A binder for this site on a HIT domain-containing protein from Streptomycetaceae has to satisfy two kinds of chemistry at once. A β-strand offers backbone groups that need hydrogen-bond partners, while the helices beside it present a largely nonpolar surface with charged residues at its rim. Every structure and binding outcome here is computed rather than measured.

The target sequence: MCEKDFTAPDIGWGLLLRRGVYGNAYLWRSGRVRGYVVVVWTGGHVVRLTDLTARQLAGFMTEVTSAGRAIEAHYLPVSGLNVSLLENDIPHLHAHLIPRHPTAPFPDRPAAFAHLDRDRQNEAHIQADAAALRALLAYTGAAEGAVGEEGSEEVGG

The starting design, a 67-residue minibinder: GSTMVELTAREEDLTPEFLREFFRKHFPEYFKDDDPANEEFIEALLAAFKSLLRLGIFEILFDFDFR

The binder lays its second helix across the target's Leu57, Met61 and Thr65, and pairs its second strand with the target's Val83 and Leu85. Each round applies a few swaps to the reference, the best design so far.

The first round brings L55K+F58I, and the predicted hold is neither tighter nor looser. The binder's Leu55 touches the target's Gly68 and Arg69, and its Phe58 touches Gly80; neither replacement finds a steady partner. A new salt bridge from binder Arg54 to target Glu72 may compensate. The reference stays.

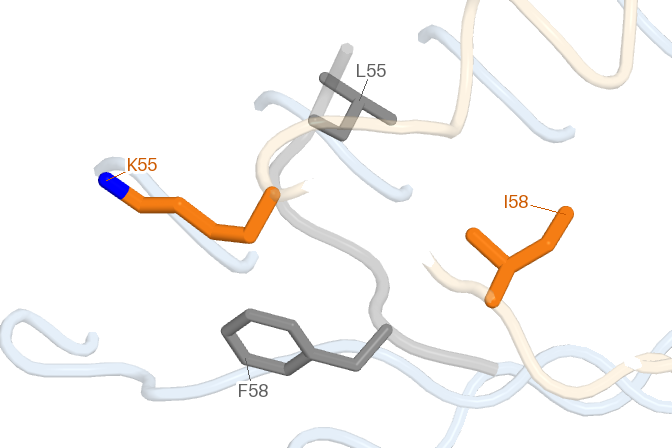
L55K+F58I, with the old binder laid onto the new pose and no target residue near enough to draw; close-ups show old side chains in gray, new ones in orange and target residues in blue. In every panel, a dashed line is a polar contact in that particular model; the text follows the consensus of the predictions, so the two can differ.

The F41W+F62I variant is predicted to associate more readily, and becomes the reference. On the binder's second helix, Trp41 keeps phenylalanine's packing against the target's Leu49, Thr50 and Leu57 and adds a hydrogen bond to the target's Leu52 backbone, something an indole NH can offer and a phenyl ring cannot. Binder Ile62 keeps target Leu85 but loses Leu49, so tryptophan is the likelier contributor.

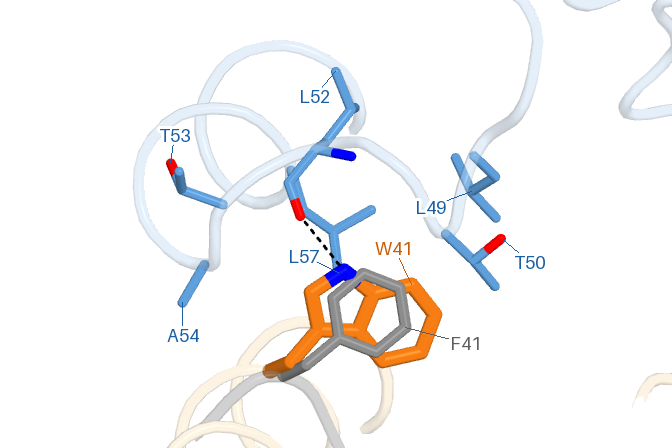
F41W beside target Leu49, Thr50, Leu52 and Leu57.

Modelling estimates that L52Q+I57V greatly diminishes binding, leaving no reliable pose. In the reference, the binder's helical Leu52 rests on the target's Thr65 and Val83, and its loop residue Ile57 on Leu81. An amide probably suits that mostly nonpolar seat poorly, though the shorter valine may share the blame.

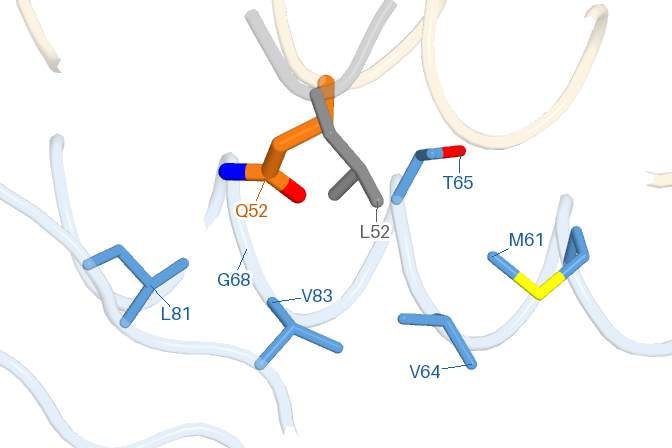
L52Q laid onto the earlier pose, near target Met61, Thr65 and Val83.

With F58S+D65R built in, the target is expected to find a tighter partner, and both swaps carry forward. The old side chains only graze the target. Now binder Ser58 hydrogen-bonds to the target's Ser79 backbone, and binder Arg65 pairs with Leu85 and packs on Leu86. The strand slips its register by two residues, bringing binder Glu59 and Leu61 into backbone pairing with target Leu81. The benefit may lie in this realignment.

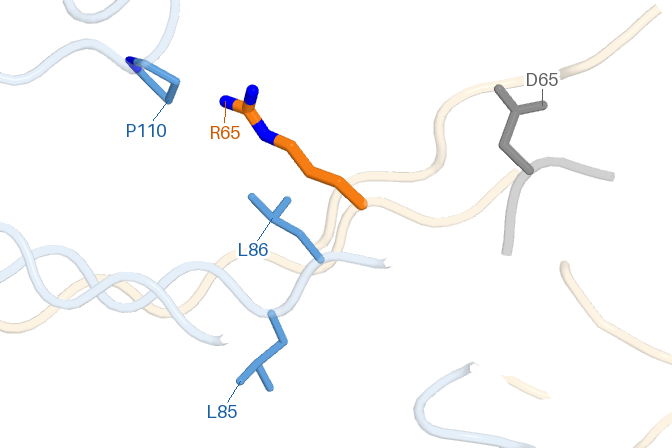
D65R near target Leu85, Leu86 and Pro110, with the old binder laid onto the new pose.

For L45E+L52Y+I60F, the computed effect is strongly unfavorable, and no dependable pose emerges. The binder's Leu45 normally covers target Leu57, where a carboxylate would be costly to bury, and tyrosine may crowd the seat on target Thr65 and Val83. Binder Ile60 only brushes target Leu81 to begin with.

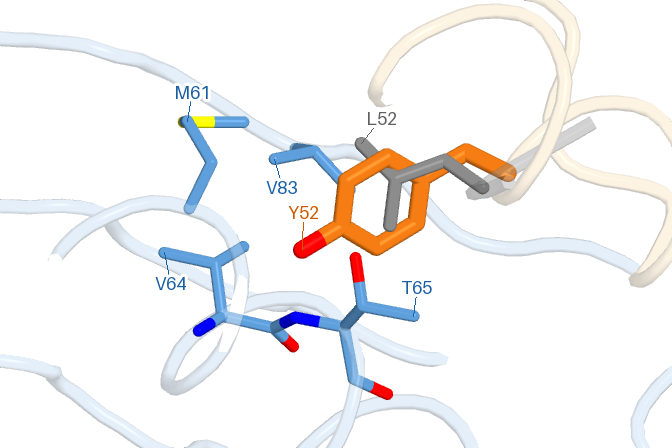
L52Y laid onto the earlier pose, near target Met61, Val64, Thr65 and Val83.

For the binder carrying L52N+R67H, predicted association is heavily disfavored, with no trustworthy placement. Binder position 52 again turns polar, while the terminal Arg67, which salt-bridges to target Asp89, gives way to a mostly neutral histidine. Either could hurt.

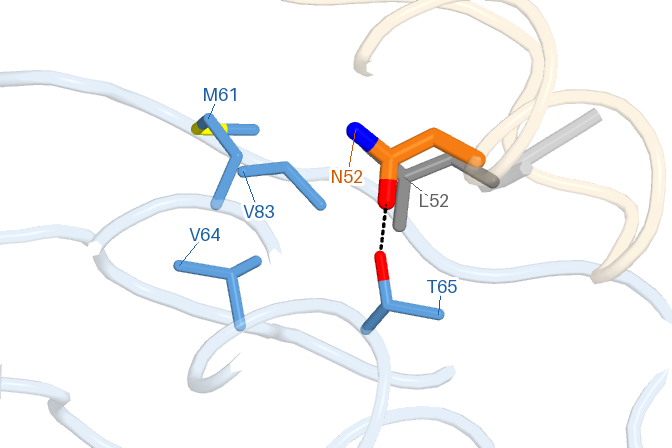
L52N near target Met61, Val64, Thr65 and Val83.

Next comes E40I+F64H, and the modelled hold is looser. Binder Ile40 touches target Ala54 just as glutamate does, but His64 on the strand loses phenylalanine's packing on the target's Leu49 and Leu85. The strand slides back toward its original register, perhaps for want of that nonpolar support.

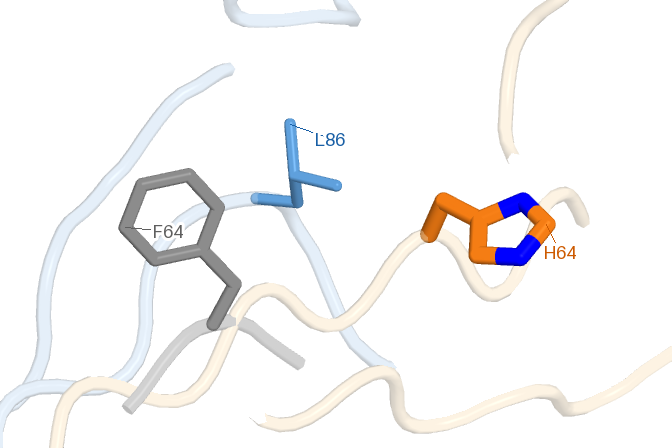
F64H near target Leu86, with the old binder laid onto the new pose.

The W41F+R67Y variant is computed to associate less readily. Binder Phe41 keeps the packing but loses the hydrogen bond to target Leu52. Binder Tyr67 merely rests on target Asn88, giving up arginine's backbone bond to Glu87 and salt bridge to Asp89. Both ends of the change cost polar contacts.

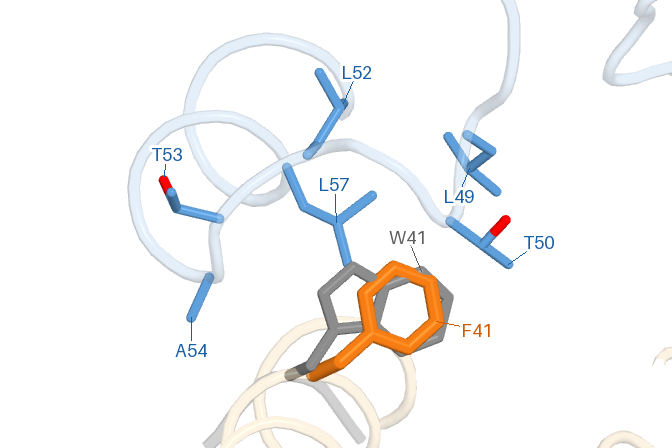
W41F beside target Leu49, Thr50, Leu52 and Leu57.

By the model's estimate, Y30V+I62V+F64N diminishes binding. The binder's Val30 still touches target Thr50 but lacks tyrosine's hydrogen bond to Arg48, and its Val62, like isoleucine, makes only glancing contact. Binder Asn64 loses the target's Leu49 and Leu85, and the pose shifts, echoing the histidine variant.

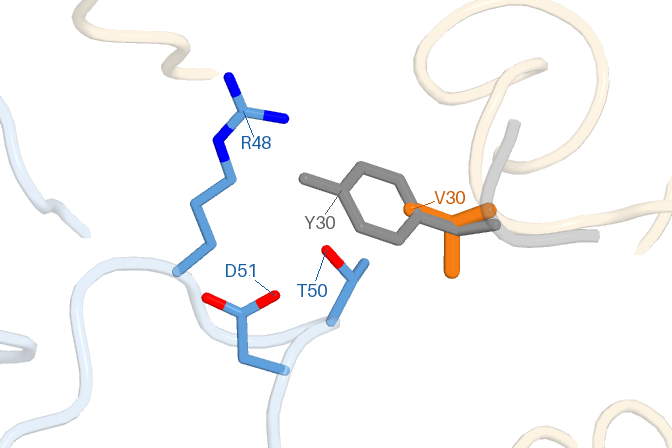
Y30V near target Arg48, Thr50 and Asp51.

Given F23R+L52F, the target should meet a looser partner, according to the prediction. Arg23, on the binder's first helix, loses phenylalanine's contact with target Thr50. Binder Phe52 keeps target Thr65 and Val83 and adds Met61 and Val64, but the pose shifts and the bonds to target Ser79 from binder Ser58, and to Leu81 from Glu59, disappear. The seat seems to admit a ring at some cost to alignment.

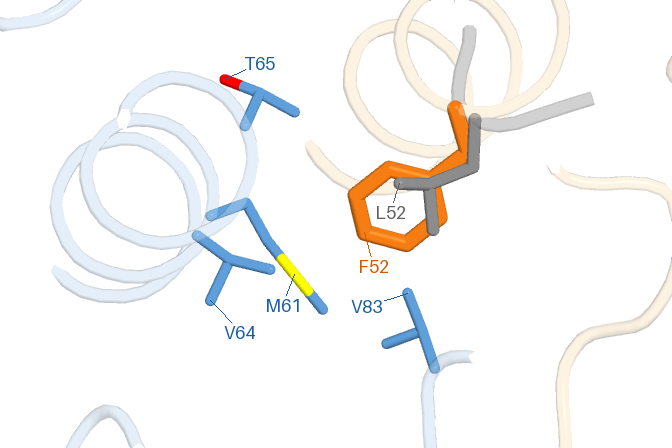
L52F against target Met61, Val64, Thr65 and Val83.

The predicted effect of W41F+I57V is unfavorable. Binder position 41 again loses its bond to target Leu52. Binder Ile57 spans the target's Glu72, Val78, Gly80 and Leu81, whereas valine settles on Leu81 and Val83. The strand slips back, and binder Glu59 loses its salt bridge to target Arg100.

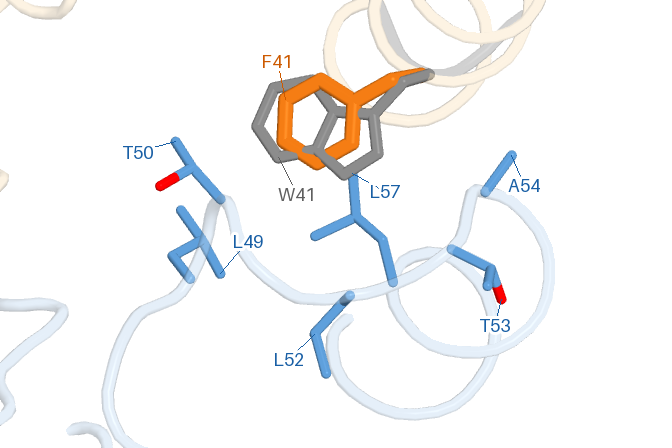
W41F near target Leu49, Thr50, Leu52 and Leu57.

With F27R+L53F+D63Q, modelled association is strongly favored, and this becomes the reference. The binder's loop residue Phe27 has no steady partner, but arginine there packs on the target's Arg48 and Thr50 and salt-bridges to Glu87, which plausibly offsets the nearby like charge. Binder Gln63 keeps its strand pairing and adds a hydrogen bond to target Ser84, while Tyr30 switches its bond from target Arg48 to Asp51. Binder position 53 makes no steady target contact either way, so the contacts cannot explain its part.

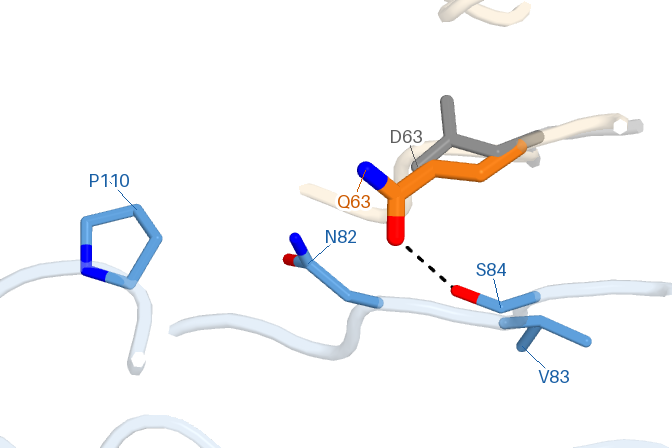
D63Q beside target Asn82, Val83 and Ser84.

The change to F23L+L55I+L61E loosens the predicted hold. Binder Leu23 scarcely reaches target Thr50, and binder Arg27 loses its packing on Arg48 and Thr50. The binder's Ile55 adds target Thr65 and Glu72 to leucine's contacts, while its Glu61 keeps the backbone pairing but stops packing on target Asn82.

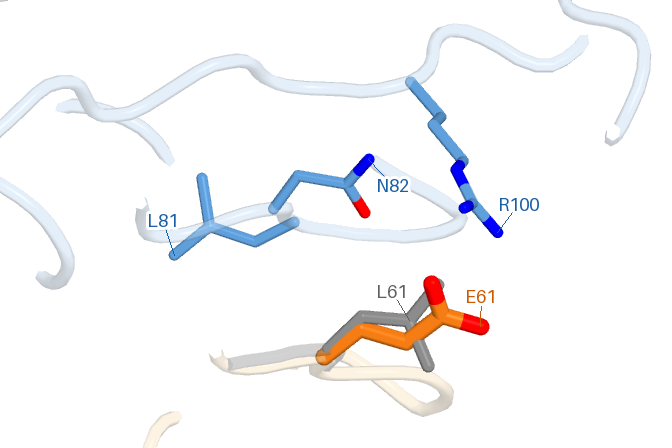
L61E near target Leu81, Asn82 and Arg100.

The E29G+I57V variant is expected to associate less readily. Glycine removes the salt bridge from binder Glu29 to target Arg48 and may loosen that loop, since binder Tyr30 also releases target Asp51. Binder Val57 gains a backbone bond to target Glu72 but falls short of Leu81.

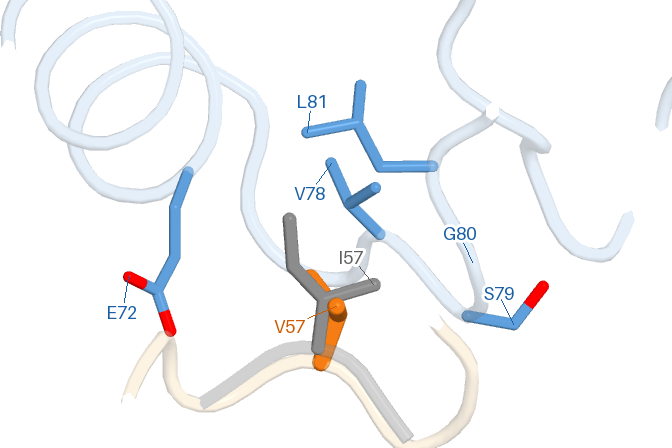
I57V near target Glu72, Val78, Gly80 and Leu81.

The model estimates that Y30F+F31L leaves binding about unchanged, so the reference stays. Binder Phe30 keeps target Thr50 without the hydrogen bond to Asp51, and binder Leu31 loses Thr50. That bond and the ring at position 31 both appear dispensable.

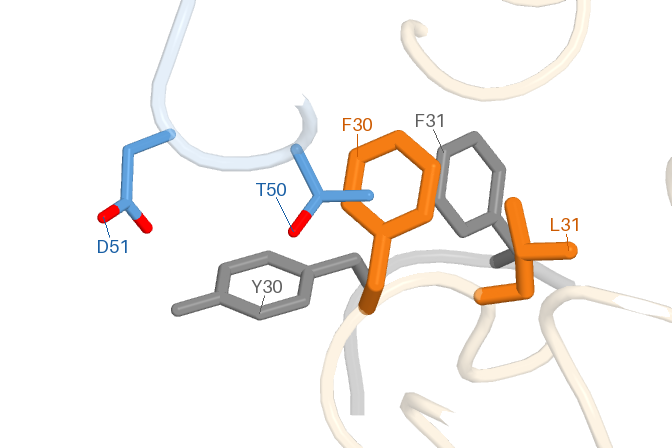
Y30F+F31L near target Thr50 and Asp51.

If A48S+L55I+L61E is introduced, the target is predicted to find an essentially unchanged partner, and the reference stands. Binder Ser48 sits on target Met61 as alanine does, Ile55 again broadens its packing, and Glu61 now hydrogen-bonds to target Asn82. Since L55I+L61E is tolerated here, F23L is the likely culprit in the earlier round with that pair.

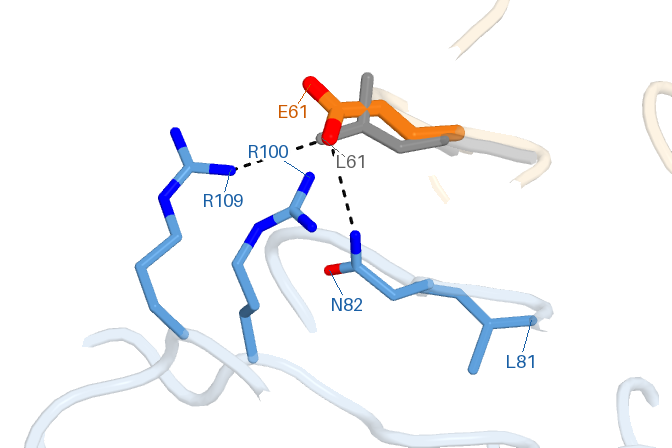
L61E beside target Leu81, Asn82, Arg100 and Arg109.

The computed effect of A44Y+F49R+F64L is severely unfavorable, with no credible pose. In the reference, binder Ala44 lies against target Ala54, probably leaving little room for tyrosine. Binder Phe49 covers the target's Met61 and Leu85, an unpromising place for a charge, and Phe64 also rests on Leu85. The three effects cannot be separated.

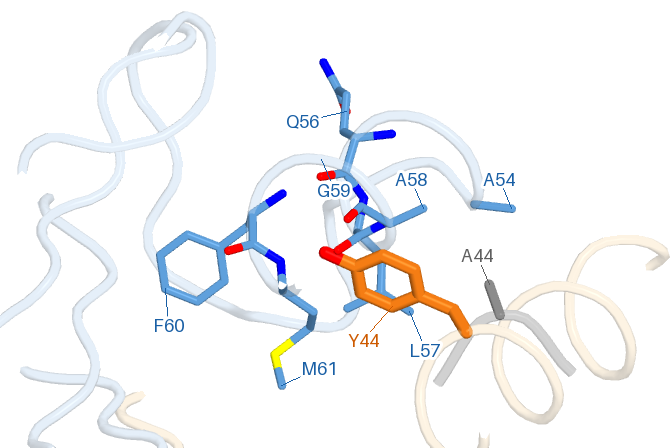
A44Y laid onto the earlier pose, near target Ala54, Leu57, Ala58 and Met61.

The best design therefore carries F27R+F41W+L53F+F58S+F62I+D63Q+D65R. It is predicted to bind far better than the start, with a confidently modelled interface.

Its sequence: GSTMVELTAREEDLTPEFLREFFRKHRPEYFKDDDPANEEWIEALLAAFKSLFRLGISEILIQFRFR

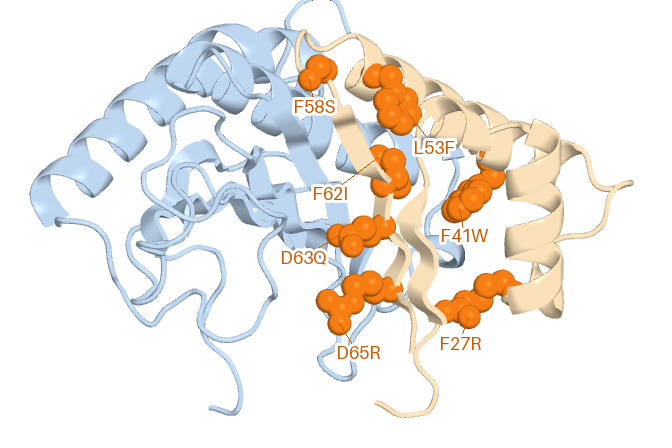
The final complex, with the target pale blue, the binder pale orange and side chains that differ from the start as orange spheres.

The predictions favor a binder that pairs along the target's strand from Ser79 to Glu87 and covers the adjoining helices with well-fitted nonpolar side chains. On the binder's helix, that means tryptophan at 41 for packing and a bond to the target's Leu52 backbone, small residues at 44 and 48, leucine at 45 and 52, and phenylalanine at 49. Binder Phe23 belongs over target Thr50, Ile57 over Leu81 and Phe64 over Leu85. Around this core, the favored design has polar partners: binder Arg27 for target Glu87, Glu29 for Arg48, Ser58 for Ser79, Glu59 for Arg100 and Gln63 for Ser84, with Arg65 extending the strand pairing. Binder positions 30, 31, 55 and 61 allow some latitude.

The swaps to avoid are those that put polar or charged groups at binder positions 45, 49, 52 or 64, add bulk at 44 or 52, trim 23, 41 or 57, or pull the strand out of its new register. Because the swaps always come in groups, these preferences for single positions remain inferences.